Biochemist: Which surface of CheX, the chemotaxis protein from Breoghania, does this nanobody cover?

The target sequence, possibly a single domain, is MLIINLPEHLDIEAASDLKATLTAEDGGDRAVCVNAQQVSRVGTACIQVLLSAGRSLSTEGRTFTINAPSPAFLAACADLGLVEELQRWSTD

The starting nanobody is QVQLVETGGGLVQAGGSLRLSCAASGNTSSINVMGWYRQAPGKQRELVAAISRRGITYYADSVQGRFTISRDNAKNAVYLQMNSLTPEDTAVYFCNAIALRGGPLGGPKFYWGQGTQVTVSS

Folding the sequences together gives this model.
């Protein structure tokens, strides 16, 4: 399992970092767990990268989990109409 | 071009610690993510830990809580503090750097060190 710890602020550079790192893990057999408890500000690009990763891993039968999403993370997902997609990968 | 130089590998008893260092030189302003992969005999290379300029950290779950990655942006260096080592940690450890726009068509480019052996004896 790969553990990803998100910092407080996630901008477009962070989205690019996530995409490149997660793309390098494509075709592996690892589950991915994203810890989002510290997030206070997150941009649309980072959410889209995480959704793309979740869909890709689900296609491969691999587990993708967003763990302990902060209120700010949940609010950003809700603003984009993505609450149902997020619930698909939440552990609680 | 970016060159990566690893130091700090070696032989250690189980329960011991090692600190790996990797320094980047060359066109380092384009590097966004630095980290460590490892490859044990007969296994595929796997991501151990990475850290981005923006503070995203990545850990394999097998090292979470035992290994700590850190970065010195002024020196373009990344460090892996490895504690509570077990024989399962025995591998060649490769420094890795990702330049997000360094590759063909403006995609990411990956740079690799030559690797440093870590051997954990029981």

Structural biologist: It covers the target's N-terminal strand, Leu2 to Asn5, and the neighbouring helix around Asp17. Numbering is sequential along each chain, not an antibody scheme. All structures and binding effects here are computed, not measured.

Biochemist: Would a variant with Ile56Leu, Ile98Leu and Phe110Asn bind more weakly or more strongly?

Structural biologist: Ile56 in CDR2 rests against target Pro7, Ala14 and Leu18. In CDR3, Ile98 grazes target Ala20 and Phe110 meets target Ala24. Much weaker, the prediction says, with no reliable pose. Reshaping one hydrophobic contact while making another polar may be too disruptive.

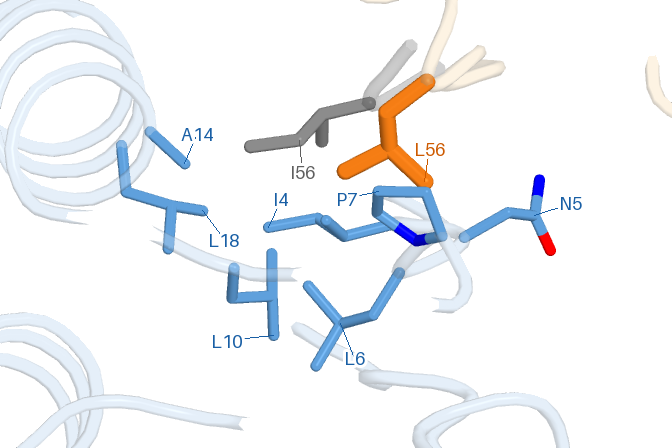
Ile56Leu laid onto the earlier pose near target Pro7, Ala14 and Leu18, with the old side chain gray, the new orange and the target blue. In every panel, a dashed line is a polar contact in that particular model; the text follows the consensus of the predictions, so the two can differ.

Biochemist: What happens with Arg54Ser and Tyr58Arg, both in CDR2?

Structural biologist: Arg54 forms salt bridges with target Asp11 and Glu13, while Tyr58 lies on target Ile4, Leu18 and Thr21. Predicted binding increases, and this becomes the working design. Ser54 hydrogen-bonds to target Asp17. Arg58 keeps the Ile4 and Thr21 contacts and pairs with target Asp26, and binder Asn32 now reaches the helix. The small serine may allow closer seating, though neither substitution is isolated.

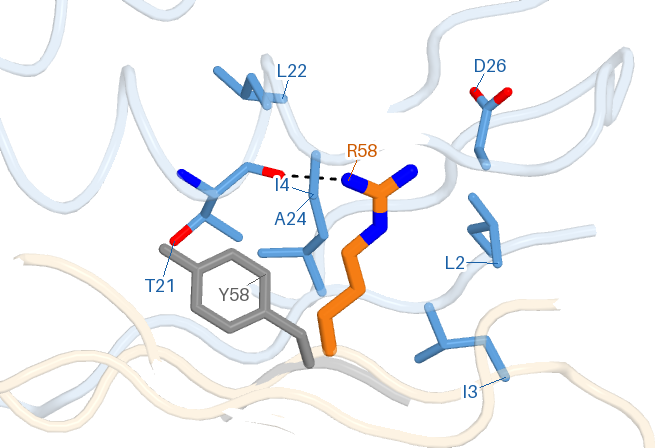
Tyr58Arg with target Ile4, Thr21 and Asp26.

Biochemist: Sum up the effect of Asn32Asp, Ser52Arg, Tyr59Phe and Phe110Ile.

Structural biologist: Asn32 in CDR1 hydrogen-bonds to target Ser16 and Asp17, and Ser52 in CDR2 also touches Asp17. Tyr59 pairs backbones with target Ile3, and Phe110 skims target Thr23. Modelled binding is sharply reduced, and no convincing complex emerges. Asp32 might repel the target's aspartate, and Arg52 might crowd it.

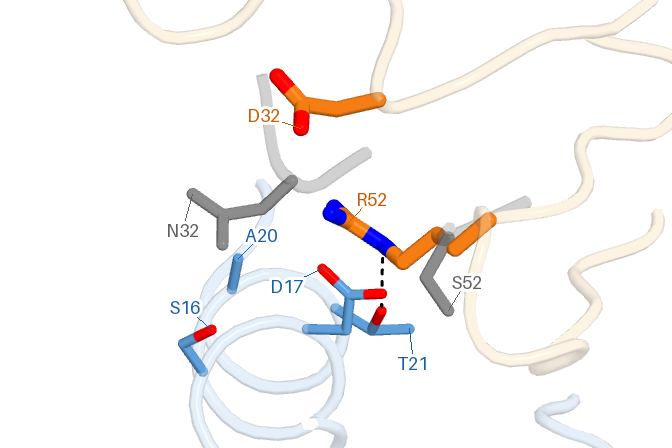
Ser52Arg and Asn32Asp beside target Ser16, Asp17 and Ala20.

Biochemist: Is Asn32Leu with Leu105Gly weaker or stronger than the working design?

Structural biologist: Asn32 has those two hydrogen-bond partners, while Leu105 in CDR3 has no lasting contact. Far weaker, by prediction, and the pose is uncertain. Leucine cannot make asparagine's side-chain hydrogen bonds, but the glycine could also unsettle CDR3.

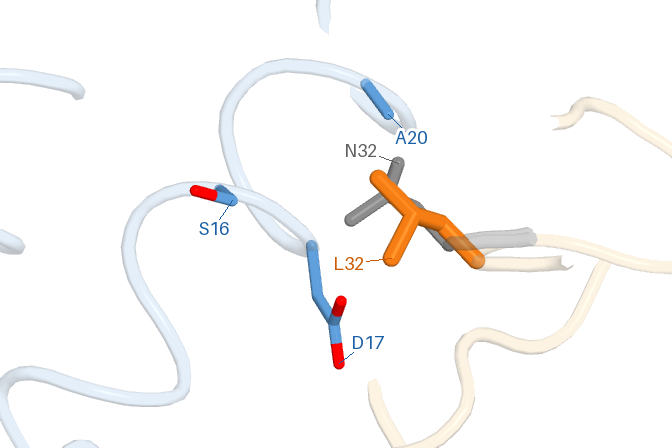
Asn32Leu near target Ser16, Asp17 and Ala20.

Biochemist: And if Val33Ser joins Asn32Leu and Leu105Gly?

Structural biologist: Val33, in CDR1, sits against target Ala20 and Thr21. Computed binding again falls far below the working design's. Leu32 only brushes the helix, Ser33 and Gly105 make no stable contact, and framework Tyr37 and Arg45 lose target Glu25. That suggests a looser fit overall.

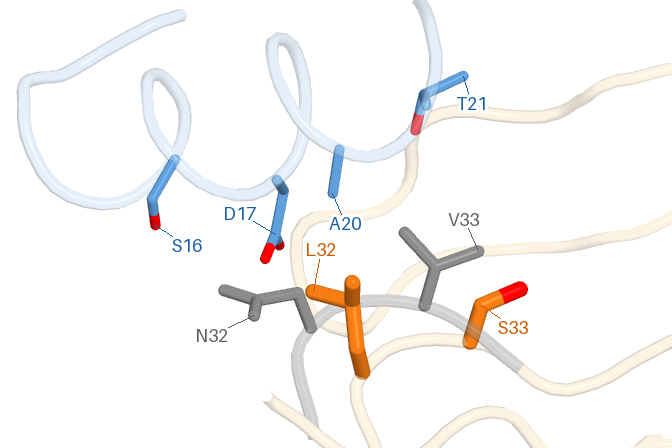
Asn32Leu and Val33Ser facing target Asp17, Ala20 and Thr21.

Biochemist: How would you summarise Asn32Leu, Thr57Ile and Phe110Leu?

Structural biologist: Asn32 and Phe110 start as before. Thr57 in CDR2 holds target Asn5 through both backbone and side-chain hydrogen bonds. Greatly reduced binding is predicted, without a dependable pose. Isoleucine lacks threonine's hydroxyl, so polar links may be lost at both the strand and the helix.

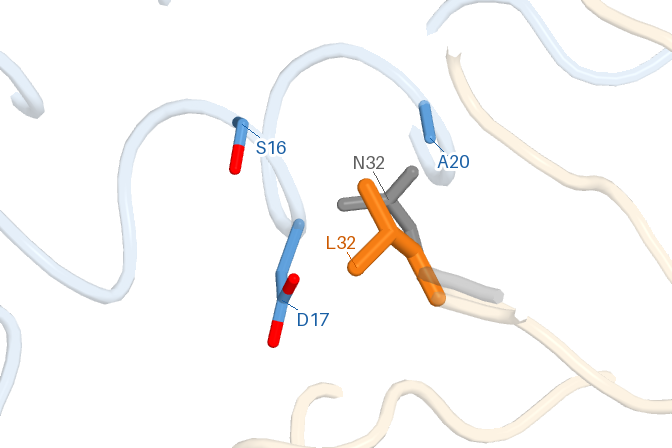
Asn32Leu alongside target Ser16, Asp17 and Ala20.

Biochemist: Which way does Asn32Leu go with Leu100Glu, Pro104Gly and Phe110His, all three in CDR3?

Structural biologist: Besides the Asn32 and Phe110 contacts, Leu100 leans on target Ser16, Lys19 and Ala20, while Pro104 has no regular partner. Stronger, by prediction, so all four are carried forward. Leu32 now settles on target Ser16, Asp17 and Ala20, and binder Ser52 gains a hydrogen bond to Asp17. Glu100 hardly reaches Ser16, and Gly104 and His110 stay clear. Since Leu32 also appears in poor variants, its fit probably depends on CDR3.

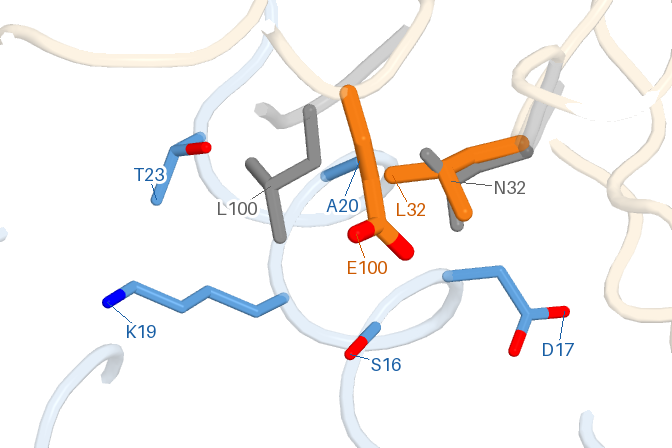
Asn32Leu and Leu100Glu with target Ser16, Asp17, Lys19 and Ala20.

Biochemist: What do Leu105Gly and Lys109Glu do to binding?

Structural biologist: Neither CDR3 residue has a persistent target contact. Predicted binding stays put, and the working design stands. The replacements are also out of contact, which probably explains the tolerance. A salt bridge from framework Glu46 to target Arg30 appears without evident benefit.

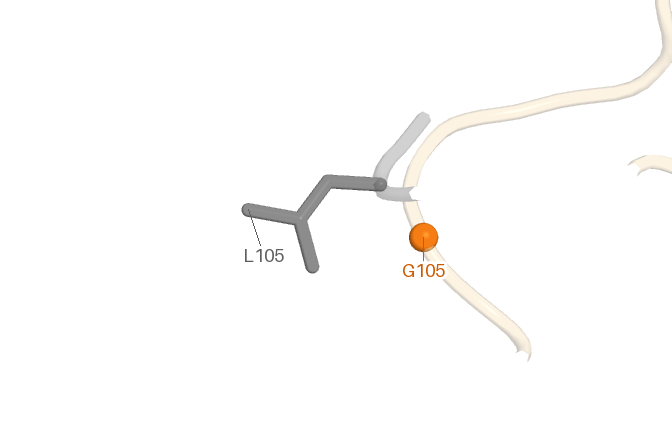
Leu105Gly, with no target residue close enough to draw.

Biochemist: What is the consequence of Thr57Ala and Arg58Phe?

Structural biologist: Thr57 holds target Asn5. Arg58 touches target Ile4, bonds to the backbones of Thr21 and Ala24, and pairs with Asp26, though it lies near the target's like-charged Arg62. Modelled binding drops steeply, leaving no trustworthy pose. Both side chains lose their hydrogen-bonding groups, a plausible cause.

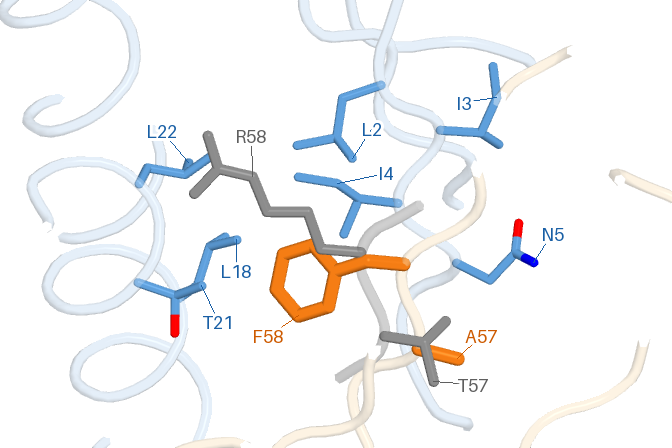
Arg58Phe and Thr57Ala by target Ile4, Asn5 and Thr21.

Biochemist: Would Leu32Gly, Val33Ser, Gly55Val and Ile56Met weaken or strengthen it?

Structural biologist: Leu32 and Val33 cover the helix around target Ala20. Gly55 grazes target Asn5 and Pro7, and Ile56 nestles among target Pro7, Leu10, Leu18 and Thr21. Much weaker is the prediction. Gly32 and Ser33 leave the helix, Val55 just reaches Pro7, and Met56 trades Leu10 for Leu6. Shrinking both CDR1 side chains may remove too much packing.

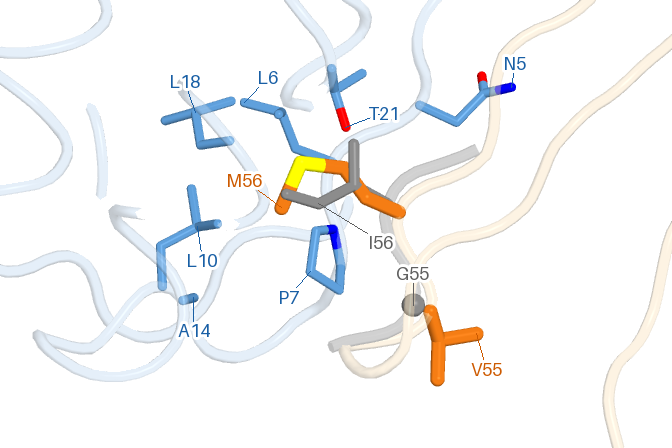
Ile56Met and Gly55Val near target Pro7, Leu10 and Leu18.

Biochemist: What happens with Leu32Ile and Ile98Leu?

Structural biologist: Leu32 spans target Ser16, Asp17 and Ala20, and Ile98 lightly touches target Ala20 and Ala24. Computed binding decreases greatly. Ile32 misses Ser16, and Leu98 only skims Ala20. Binder Ser52 loses its hydrogen bond to Asp17, although binder Arg53 gains a salt bridge there. Altered branching may shift the nanobody on the helix.

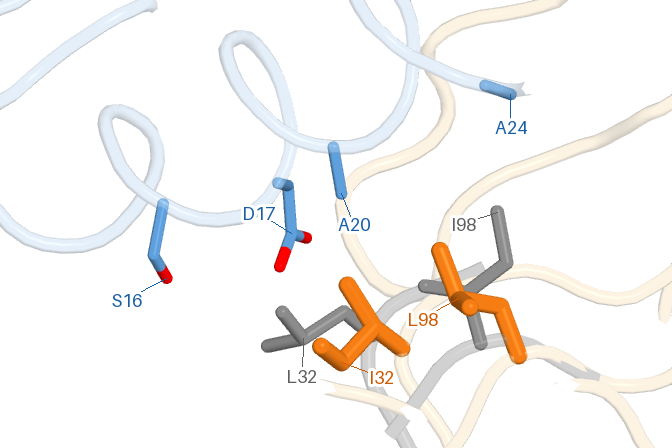
Leu32Ile and Ile98Leu against target Ser16, Asp17, Ala20 and Ala24.

Biochemist: Give me the net effect of Val33Ser, Leu105Gly and Gly107Pro.

Structural biologist: Val33 contacts target Ala20, while the two CDR3 residues have no fixed partner. Predicted binding is enhanced, making this the working design. None of the new residues holds the target. Binder Arg58 gains target Leu2 but loses its hydrogen bonds to Thr21 and Ala24. The contacts don't explain the improvement, though proline might favourably stiffen CDR3.

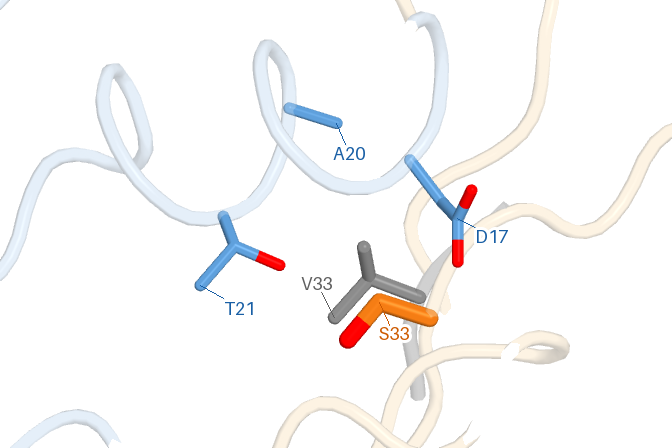
Val33Ser opposite target Asp17, Ala20 and Thr21.

Biochemist: Is Gly55Asp with Thr57Asn weaker or stronger?

Structural biologist: Gly55 lies at the edge of target Asn5 and Pro7, and Thr57 hydrogen-bonds to Asn5. Probably neither; the predictions are roughly equal, so nothing is carried forward. Asp55 remains peripheral, and Asn57 keeps both kinds of hydrogen bond while packing against Asn5. An amide apparently can stand in for the hydroxyl.

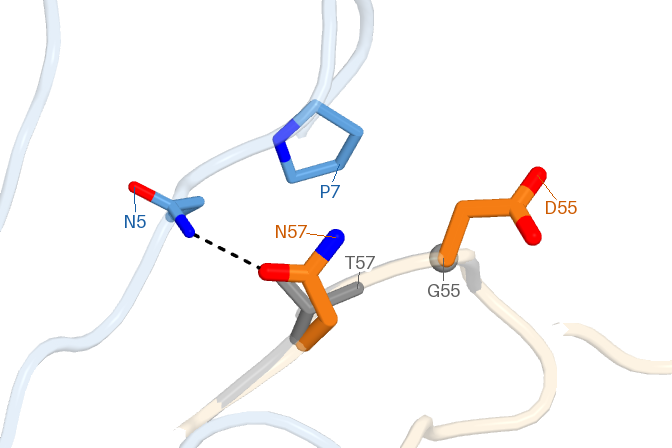
Thr57Asn and Gly55Asp beside target Asn5 and Pro7.

Biochemist: How does binding respond to Leu32Pro, Arg53Lys, Tyr59Thr and Ile98Ala?

Structural biologist: Leu32 lies on the helix, Arg53 in CDR2 brushes target Asp17, Tyr59 pairs with target Ile3, and Ile98 grazes the helix. Modelled binding holds steady, and the working design remains. Thr59 preserves the backbone bond, which needs no ring. Pro32 and Lys53 scarcely touch Asp17, and Ala98 loses contact. Binder Ser54 and Ile56 gain packing on Asp17, perhaps compensating.

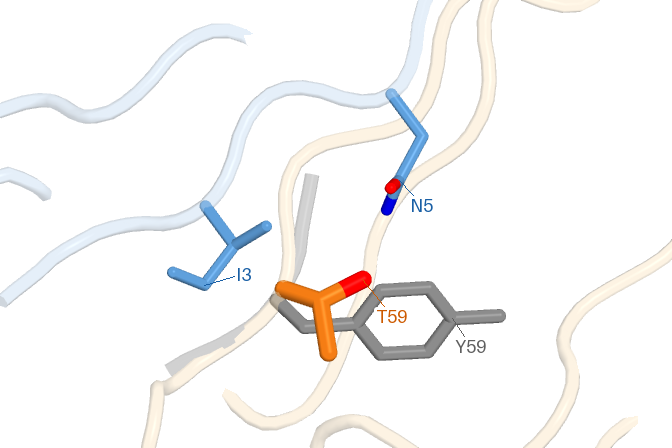
Tyr59Thr with target Ile3 and Asn5.

Biochemist: Summarise Thr57Asn, Arg58Leu and Tyr59Ile.

Structural biologist: This stretch follows the target strand, with Thr57 on Asn5, Arg58 now on Leu2 and Ile4, and Tyr59 on Ile3. Predicted binding is essentially unaltered, so the working design is kept. Asn57 and Ile59 maintain the backbone pairing, and Leu58 covers target Leu2, Ile4 and Thr21. Here, position 58 seems to need packing more than charge.

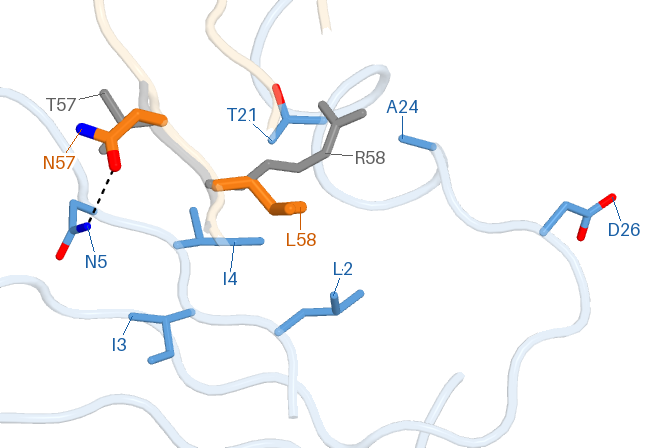
Arg58Leu and Thr57Asn along target Leu2, Ile4, Asn5 and Thr21.

Biochemist: Would Leu32Val, Ser52Ile and Thr57Ala bind less well or better?

Structural biologist: Leu32 covers the helix, Ser52 hydrogen-bonds to target Asp17, and Thr57 to target Asn5. Far less well, by prediction, with no credible pose. Removing both hydroxyls probably costs a polar link on each side of the site.

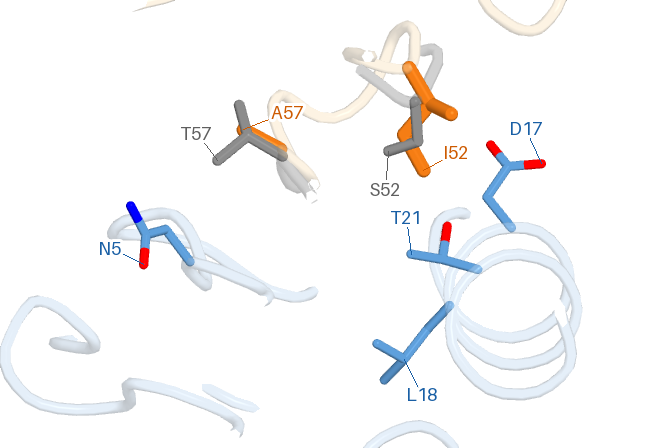
Thr57Ala and Ser52Ile near target Asn5 and Asp17.

Biochemist: What happens with Ser52Arg and Ile56Thr?

Structural biologist: Ser52 sits against target Asp17, and Ile56 against target Pro7, Leu10 and Leu18. Computed binding falls sharply, and the pose is unresolved. Arginine may be too large despite its complementary charge, and threonine offers that hydrophobic patch less surface.

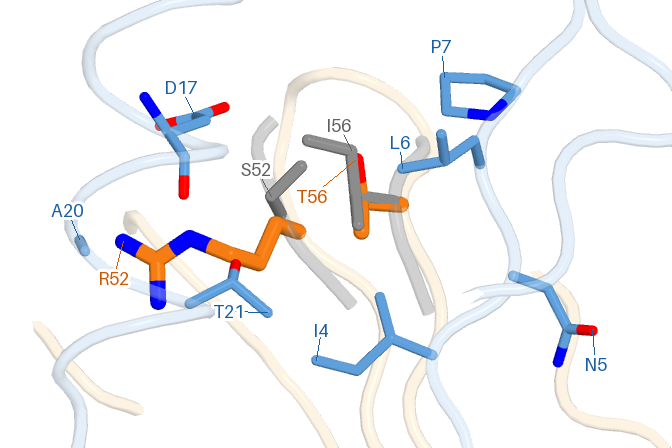
Ile56Thr and Ser52Arg with target Pro7 and Asp17.

Biochemist: Which design comes out best overall?

Structural biologist: The one combining Asn32Leu, Val33Ser, Arg54Ser, Tyr58Arg, Leu100Glu, Pro104Gly, Leu105Gly, Gly107Pro and Phe110His. It has a confidently modelled interface and is predicted to bind far better than the start.

Its sequence is QVQLVETGGGLVQAGGSLRLSCAASGNTSSILSMGWYRQAPGKQRELVAAISRSGITRYADSVQGRFTISRDNAKNAVYLQMNSLTPEDTAVYFCNAIAERGGGGGPPKHYWGQGTQVTVSS

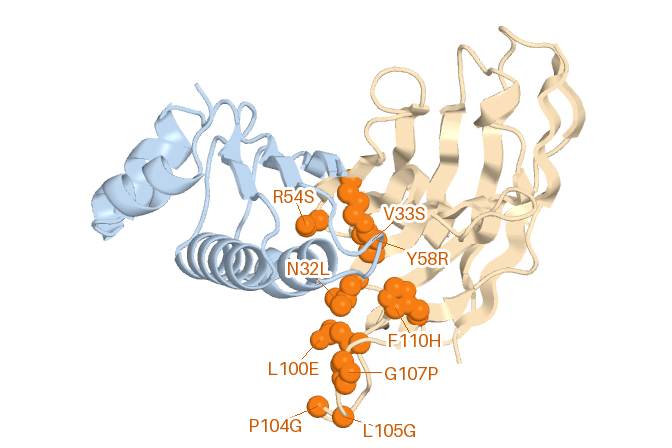
The final complex, with the target pale blue, the binder pale orange and side chains that differ from the start as orange spheres.

Biochemist: So what does this target want from a binder?

Structural biologist: The predictions favor an interface led by CDR2. Binder positions 57, 59 and 61 pair backbones with target Asn5, Ile3 and Met1. Position 57 does best with a small polar side chain, threonine or asparagine, while 59 tolerates threonine or isoleucine as well as tyrosine. Isoleucine at 56 suits the patch of target Pro7, Leu10 and Leu18, and arginine or leucine at 58 covers target Leu2 and Ile4. On the helix, the models favor serines at 52 and 54 bonding to target Asp17, with leucine at 32 in the right setting. CDR3 seems to act mostly indirectly.

They argue against bulk at 52, nonpolar residues at 57 and replacing Ile56. Those substitutions always came with others, so the individual blame remains an inference.